An arginine stands out on one helix of this target, an HPr domain-containing protein. Hydrophobic side chains lie around it, a cysteine sits on a neighbouring helix, and charged loops border the site. The binder is an antibody Fv, examined here through a series of mutants. Their structures and binding outcomes, however plausible, are computed rather than measured.

Target sequence: MRTKQVDIYQRYTPIPIAVLITAANCFDCDIYIDNGKSKVNVKNYDEMKKGLVTRNRNLLFYFDGKDEKAAEGRIEMLFQP

Starting Fv: VH: QVQLQESGPGLVKPSETLSLTCTVSGFSITGSEWHWVRQAPGKGLEWLGVIDAFGFKYYNTPFTSRLTISVDTSKNQFSLKLSSVTAADTAVYYCARLQGSYFDHWGQGTLVTVSS VL: EIVLTQSPDFQSVTPKEKVTITCRASQSIDYALHWYQQKPDQSPKLLIKHASDSVSGIPSRFSGSGSGTDFTLTINSLEAEDAATYYCQQTAELPYTFGQGTKLEIK

The two are predicted to dock like this:
């Protein structure tokens, strides 16, 4: 299992959740966000739409599976300026 | 059954723009990321770039100034344009779908020759 | 950018013998390494995913091993139909990269 904390405002504009969901669905590993209240499955549109609310600008991603390093790298890429 | 098929002109003149389209059938283009890979005759595979239907794109470093990848969701297609081509751009061009971090479906490839 | 170096570039092999092909990454890529087979005038075909995972429809004589920086594709009993070029590919980070290829021919 790998974890990555990401500053969601590092870019000029926020990343649409559809971009995150599409990227996550390209990987076999489990991908979720702990938003401080619950685990949100990044591959699930309804969970992302309803549960991706945070009071701070940092999200903690969890990656669990054989391609977890690849998934982490891909998701980190989305938040680079 | 997911299928990818490249199409476009097989002959392009030097300094002009190479333009190809990949038609995706059996799967929605909004459901994945889509890649271009090329192979010069007798040479290895070279990754060119990726696009999705929602605004993400990334181009391999040597091509950042010449390459444009685009998507047309209404036609379930994505496209490649490579400007200012030279003989070095002669290659078989493949489109591919990424799944599980590997390319699980490839088009059959199309040869593009850059010649006067 | 992650460079993948395959060895050997070329190998002429006898049927039924064991063949090994190596791929070395310029930095750790964990298990994000995949192997493809390409026969003349064909698209690449996935053989091994995630360094060592089997792929449906691929003969069991193909196996993969390794993690981190050193990876191996093994063909345990070579058949004539295995004459092809073999590529490793990393997907740990963009831009994705391929090894330079290993061409196998039958003696």
């Amino acid at each position: 299992m790998r974890t990555k904390q990401v500053d969601i405002y590092q870019r000029y504009t926020p990343i649409p959740i559809a971009v995150l969901i599409t990227a996550a669905n390209c990987f076999d590993c489990d991908i979720y966000i702990d938003n401080g209240k619950s685990k949100v499955n990044v591959k699930n549109y309804d969970e992302m739409k309803k549960g991706l609310v945070t009071r701070n600008r940092n999200l903690l991603f969890y990656f669990d599976g054989k391609d977890e390093k690849a998934a982490e790298g891909r998701i980190e890429m989305l938040f680079q300026p | 059954q997911v299928q990818l098929q490249e199409s476009g002109p097989g002959l392009v003149k030097p300094s002009e723009t190479l333009s190809l389209t990949c038609t995706v059938s059996g799967f929605s283009i909004t459901g994945s990321e889509w890649h271009w890979v090329r192979q010069a005759p007798g040479k290895g595979l070279e990754w060119l770039g990726v696009i999705d239907a929602f605004g993400f794109k990334y181009y391999n470093t040597p091509f950042t100034s010449r390459l444009t990848i685009s998507v047309d969701t209404s036609k379930n297609q994505f496209s490649l344009k490579l400007s200012s081509v030279t003989a070095a751009d002669t290659a078989v061009y493949y489109c591919a779908r990424l799944q599980g971090s590997y390319f699980d479906h490839w088009g059959q490839g199309t040869l593009v020759t850059v010649s006067s | 950018e992650i460079v993948l170096t395959q060895s050997p570039d070329f190998q002429s092999v006898t049927p039924k013998e064991k063949v090994t092909i190596t791929c070395r990454a310029s930095q750790s890529i964990d298990y994000a390494l995949h192997w493809y087979q390409q026969k003349p005038d064909q698209s690449p075909k996935l053989l091994i995913k995630h360094a060592s995972d089997s792929v449906s429809g691929i003969p069991s004589r193909f196996s993969g091993s390794g993690s981190g920086t050193d990876f191996t594709l093994t063909i345990n009993s070579l058949e004539a139909e295995d004459a092809a070029t073999y590529y490793c590919q990393q997907t740990a980070e963009l831009p994705y990269t391929f090894g330079q290829g290993t061409k196998l021919e039958i003696k």

Binder residues carry H: for the heavy chain or L: for the light chain, while target residues have no prefix. Numbering runs sequentially along each chain and follows no antibody scheme. Each mutant is made from, and compared with, the parent sequence, meaning the best design so far.

The mutation H:Y102D replaces a CDR-H3 tyrosine that grazes D28. With it, the predicted affinity of the binder for the target rises, and the mutation is kept. The aspartate puts a like charge near D28, which is ordinarily unfavorable, and H:S101 loses its packing against F27. However, L:K49 now forms a salt bridge with D28 and L:L94 meets R74, so the benefit may be indirect.

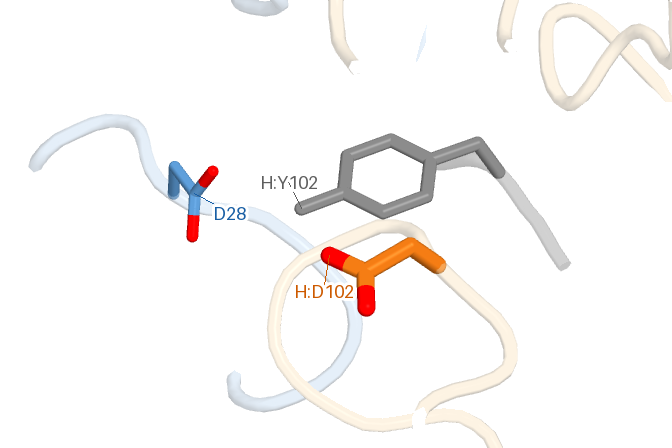
H:Y102D beside D28, with the old side chain in gray, the new one in orange and the target residue in blue. In every panel, a dashed line is a polar contact in that particular model; the discussion ignores those that don't recur across predictions.

In CDR-H2, H:Y58A removes a ring in light contact with M77. The mutation likely disfavors complex formation in the model and is dropped. Alanine makes no lasting contact, and L:L94 leaves R74. Methionine packs well against aromatic rings, so even this marginal contact may be useful.

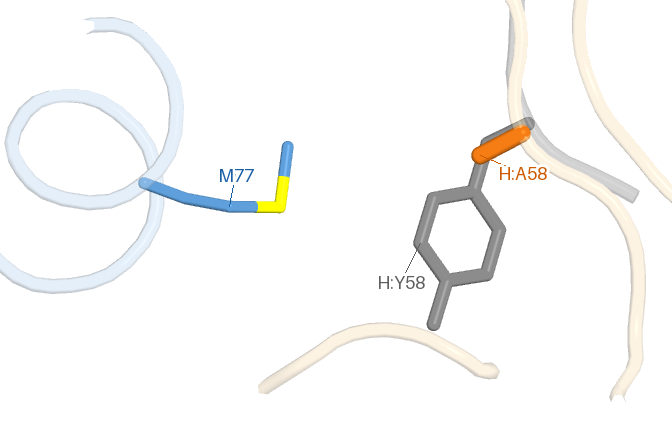
H:Y58A and the target's M77.

The next mutant pairs H:K57Q, at a CDR-H2 position without stable target contact, with L:A92V, where a CDR-L3 alanine brushes A70. It is expected to gain affinity and becomes the parent sequence. The glutamine also stays clear of the target, whereas valine packs against K69 and A70. Added nonpolar contact is a plausible cause, although this mutant alone cannot separate the two mutations.

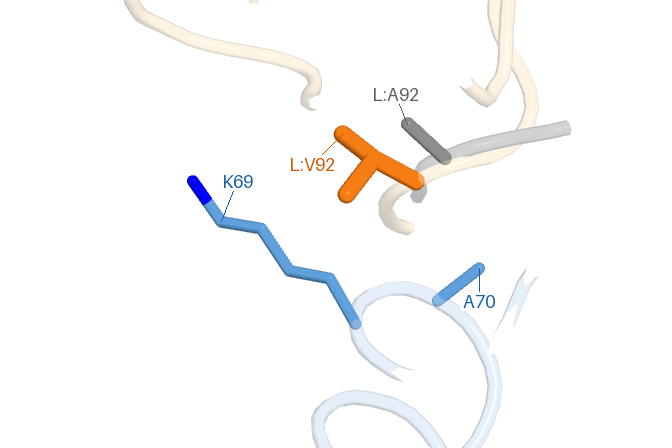
L:A92V with K69 and A70.

L:K49H changes a framework lysine that, in the current parent sequence, only just reaches D28. Predicted affinity rises, and histidine is carried forward. Its contact with D28 is equally slight, so the contacts do not explain the gain.

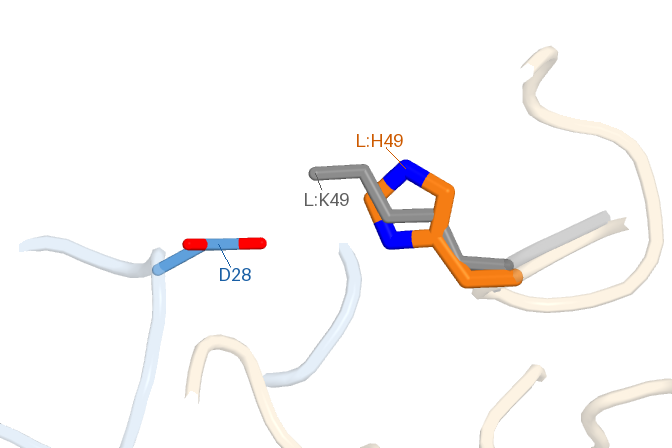
L:K49H next to D28.

L:V92A restores alanine where valine rests against K69. This is predicted to disfavor complex formation, so valine stays. Alanine merely skims A70. Although H:S101 regains F27, H:D52 loses its packing on T22, and hydrogen bonds vanish between L:H50 and the K66 backbone and between L:Y96 and R74. Because H:Q57 is still present, the reversal isolates the value of the valine, which may steady neighbouring loops as well as its own.

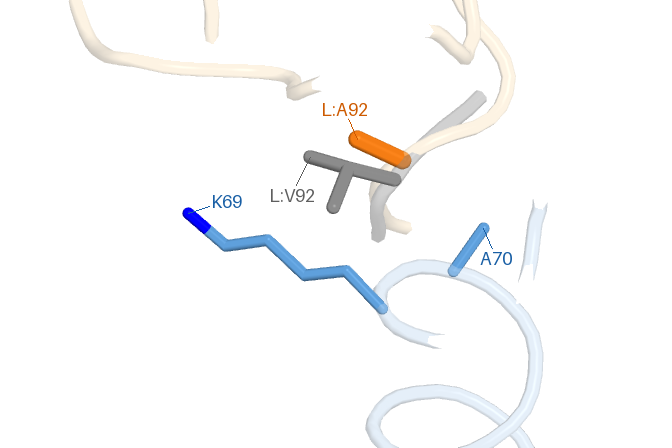
L:V92A beside K69 and A70.

One position earlier in CDR-L3, L:T91M lengthens a side chain that lies at the edge of A70. The mutant is expected to keep roughly the affinity of the parent sequence and is not adopted. Methionine touches A70 just as lightly, and its extra length apparently finds nothing to bury.

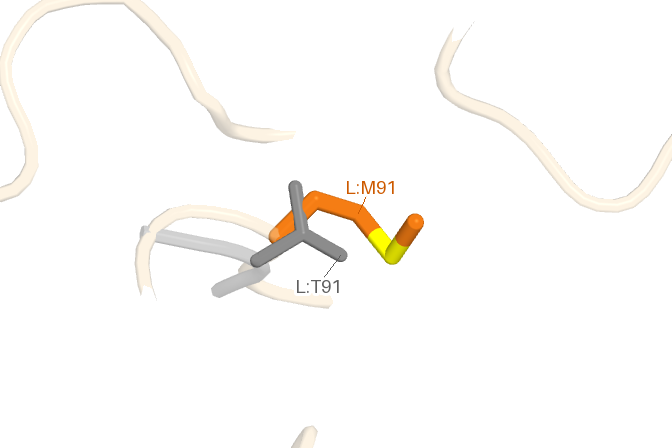
L:T91M, with no target residue near enough to be drawn.

H:L98Y puts an aromatic ring in place of the CDR-H3 leucine that lies against C26. Computed affinity stays about where it was, and leucine is retained. Tyrosine covers the same cysteine, suggesting that either an aliphatic or an aromatic surface serves here.

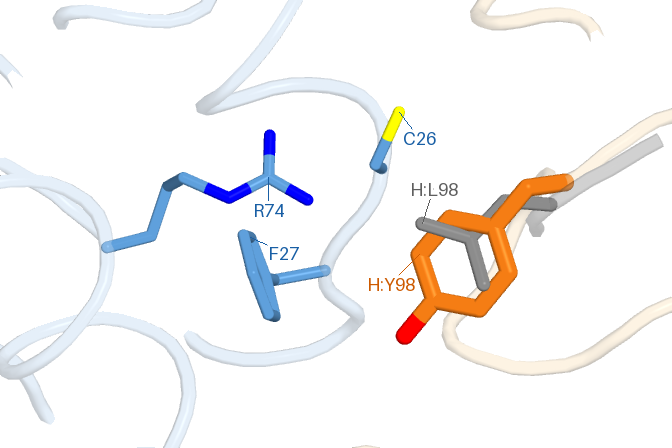
H:L98Y among C26, F27 and R74.

H:D52S, H:G100N and L:A32V arrive together. The CDR-H2 aspartate packs against T22, the CDR-H3 glycine makes a backbone-to-backbone hydrogen bond with C26, and the CDR-L1 alanine grazes A70. The combination is predicted to favor complex formation, and all three enter the parent sequence. Serine eases away from T22, asparagine preserves the backbone bond while adding contact with D28, and valine settles against D67 and A70. Nearby, L:V92 packs against A70, L:H50 trades its hydrogen bond to D28 for packing, and H:F56 leaves V19. A closer fit around the target's loops may be responsible, but no single mutation can be credited.

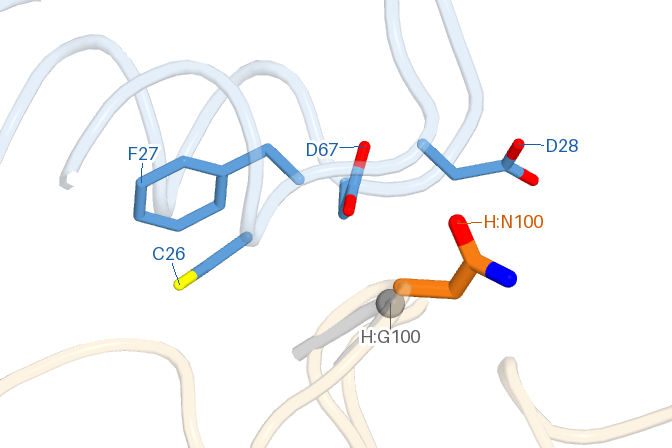
H:G100N with C26, F27, D28 and D67.

L:V32W places a large indole where valine meets D67 and A70. This mutant is expected to lose a great deal of affinity and is discarded. No reliable bound arrangement emerges, so its contacts cannot be read. A space that accepts alanine or valine is probably too small for tryptophan.

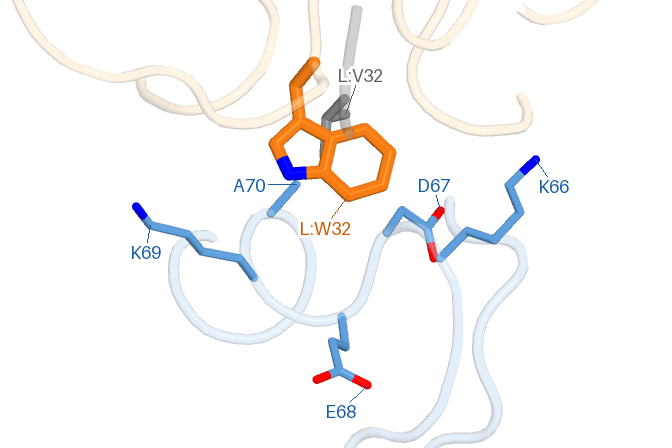
L:V32W and the target segment from K66 to A70.

L:Y96W replaces the CDR-L3 tyrosine that hydrogen-bonds to R74. Modelled affinity falls, and tyrosine stays. Tryptophan makes only glancing contact with the arginine, and L:V92 loses its packing against A70. The indole keeps an aromatic surface but lacks a hydroxyl to accept a hydrogen bond, which is the likely shortcoming.

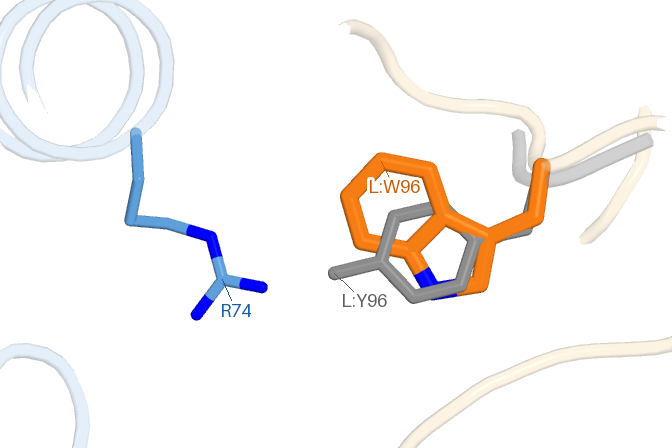
L:Y96W beside R74.

H:F56S and L:L94N substitute polar side chains for a CDR-H2 phenylalanine lying across R74, M77 and L78 and a CDR-L3 leucine resting on M77. Together they are predicted to disfavor complex formation, and neither is kept. Serine contacts V19 instead, while asparagine scarcely reaches R74 and M77. New heavy-chain packing appears at T22, A23 and F27, but the light chain loses packing at K66 and A70, along with the L:Y96 hydrogen bond. Uncovering the hydrophobic helix face probably costs more than these shifts return, though each mutation's share is unknown.

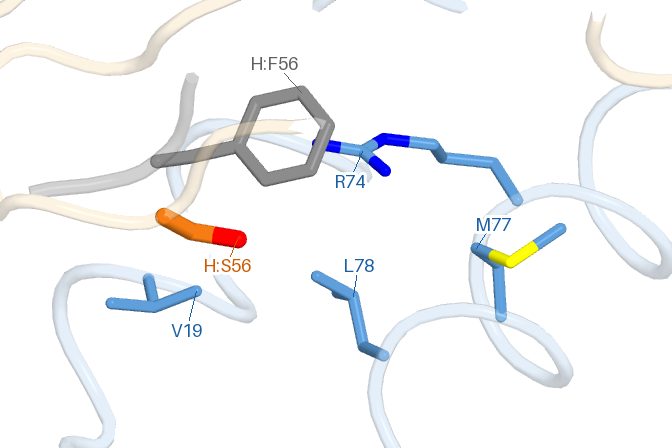
H:F56S with V19, R74, M77 and L78.

H:E33M removes the charge of a CDR-H1 glutamate that packs against C26 and forms a salt bridge with R74. The mutant is expected to lose affinity sharply, and the parent sequence stands. The complex can no longer be modelled with confidence. Since methionine is similar in length to glutamate, the missing carboxylate is a likelier cause than size.

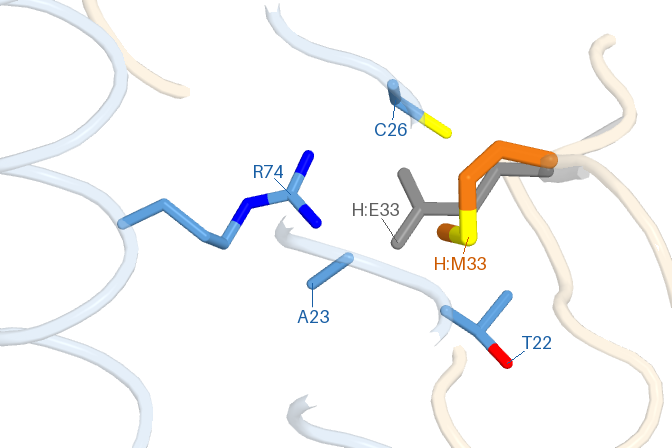
H:E33M, laid onto the pose of the parent sequence, with T22, A23, C26 and R74.

Another mutant combines H:F54T, H:Y58I and H:N100Y. The CDR-H2 phenylalanine covers A18 and V19, the tyrosine now packs against M77, and the asparagine engages C26 and D28. Predicted affinity falls steeply, and the set is rejected. Threonine shifts to V19 and T22, isoleucine has no stable contact, and the new tyrosine retains the asparagine's contacts. Losing the CDR-H2 rings may be the cause, in keeping with H:Y58A, but the three effects are not separated.

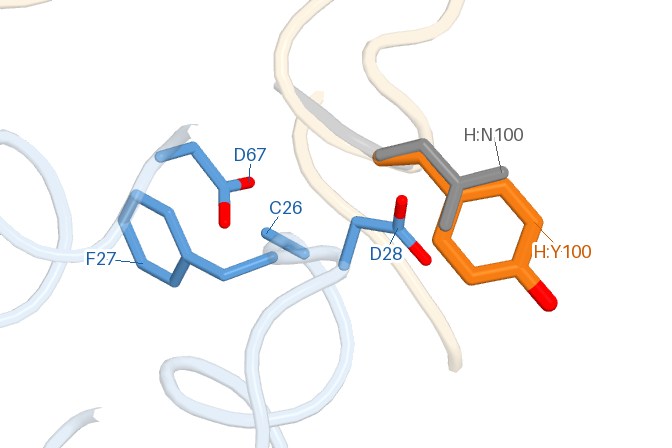
H:N100Y with C26, F27, D28 and D67.

H:S52L enlarges the serine that brushes T22. In the model it likely leaves complex formation about unaffected, so serine remains. Leucine packs against V19, T22 and A23, and other residues gain contacts with T22, F27 and R74. Meanwhile H:F54 leaves A18, and both L:V32 and L:V92 lose their packing against A70. The gains and losses appear to cancel.

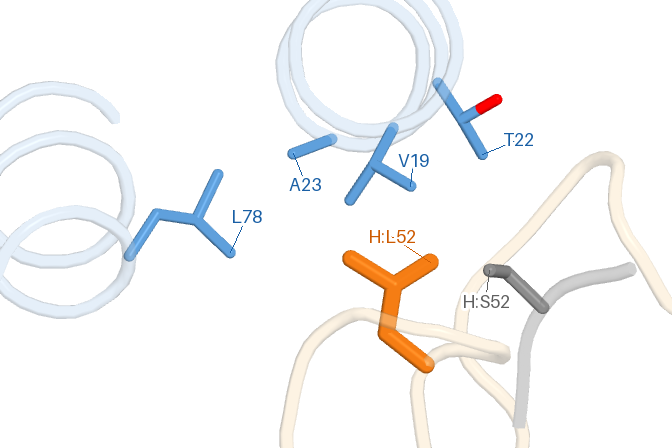
H:S52L among V19, T22, A23 and L78.

H:T30S and H:G31L in CDR-H1 are combined with L:V92A. Threonine lightly touches T22, glycine has no lasting contact, and valine packs against K69 and A70. The mutant is expected to lose affinity and is set aside. Serine and leucine only skim T22, as alanine does K69 and A70, although H:F54 gains T22 and L:D30 forms a salt bridge with R2. The result agrees with the earlier removal of this valine, but the heavy-chain mutations may also contribute.

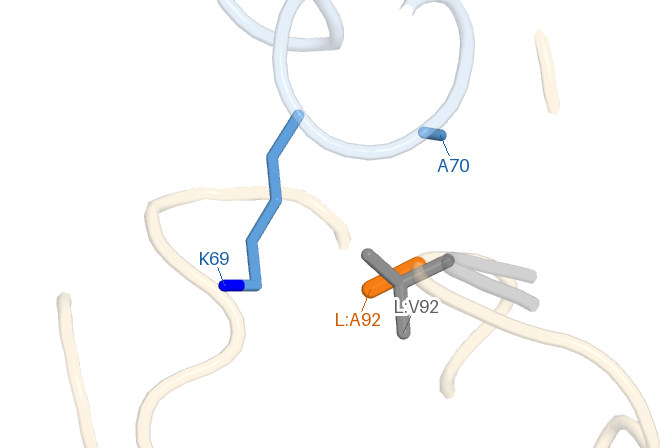
L:V92A in the triple mutant, with K69 and A70.

H:S32Q and L:T91I alter a CDR-H1 serine at the fringe of T22 and C26 and the threonine that grazes A70. With both, computed affinity falls far, and neither is carried forward. Glutamine keeps only a slight contact with T22, while isoleucine reaches F27. L:S28 gains a backbone hydrogen bond with K69, but L:H50 loses its own with K66, and L:V92 slips from A70. The larger side chains may displace the loops, though the tolerated L:T91M argues against bulk at that position as the sole cause.

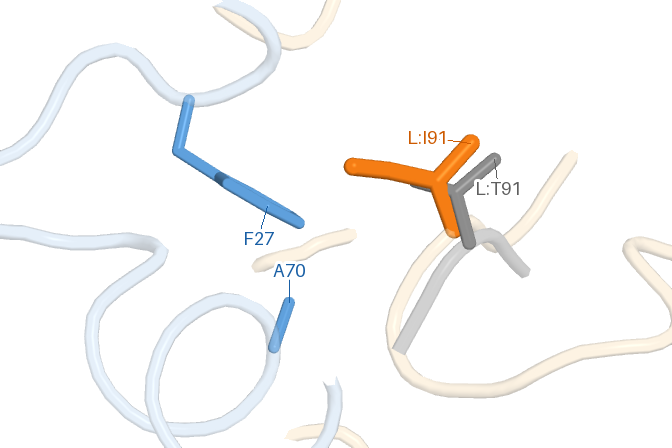
L:T91I with F27 and A70.

H:E33W sets tryptophan in place of the glutamate that lies against C26 and pairs with R74. It is predicted to strongly disfavor complex formation and is discarded. As with methionine, no dependable binding geometry is found. Crowding may contribute, but what the two replacements share is the loss of the negative charge facing R74.

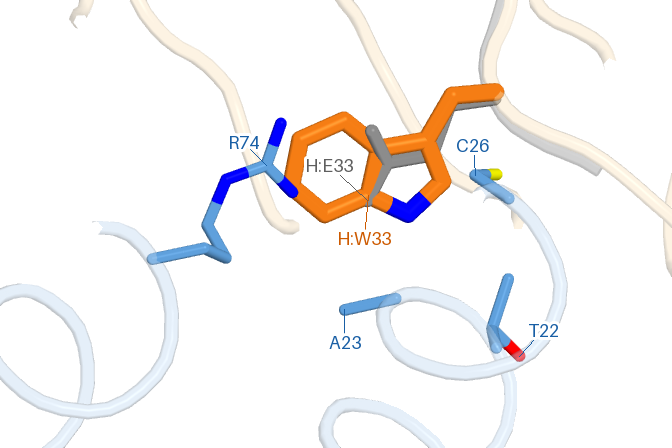
H:E33W, superimposed on the pose of the parent sequence, with T22, A23, C26 and R74.

The best design of the series carries H:D52S, H:K57Q, H:G100N, H:Y102D, L:A32V, L:K49H and L:A92V. Its predicted binding is far better than that of the starting Fv, and its interface is modelled with confidence.

Final Fv: VH: QVQLQESGPGLVKPSETLSLTCTVSGFSITGSEWHWVRQAPGKGLEWLGVISAFGFQYYNTPFTSRLTISVDTSKNQFSLKLSSVTAADTAVYYCARLQNSDFDHWGQGTLVTVSS VL: EIVLTQSPDFQSVTPKEKVTITCRASQSIDYVLHWYQQKPDQSPKLLIHHASDSVSGIPSRFSGSGSGTDFTLTINSLEAEDAATYYCQQTVELPYTFGQGTKLEIK

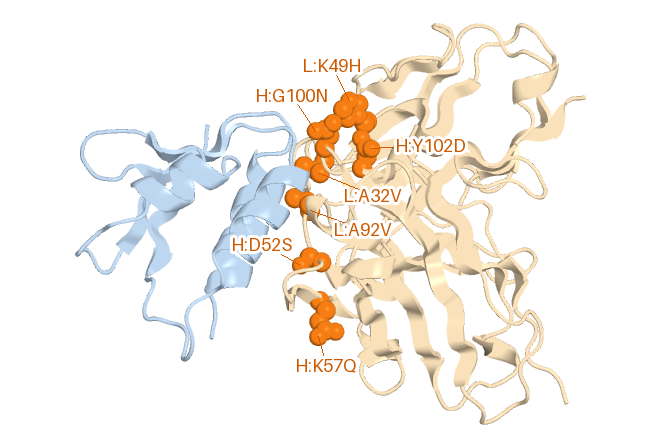
The whole final complex, with the target in pale blue, the binder in pale orange and side chains that differ from the start as orange spheres.

For this target, the predictions favor a binder that meets R74 with a carboxylate at H:E33 and a tyrosine hydroxyl at L:Y96. They favor hydrophobic cover on the surrounding helices, with aromatic H:F54 over A18 and V19, and H:F56, H:Y58 and L:L94 over the M77 and L78 patch, although only H:Y58 is tested alone. Compact valines at L:V32 and L:V92 suit the surface around A70. CDR-H3 holds C26 through the backbones of H:N100 and H:S101, while polar CDR-L2 side chains engage K66.

The predictions argue against neutralizing H:E33, stripping the CDR-H2 rings, shrinking L:V92, or putting tryptophan at L:V32 or L:Y96. Larger side chains introduced singly at H:S52, H:L98 and L:T91 are tolerated but bring no predicted gain.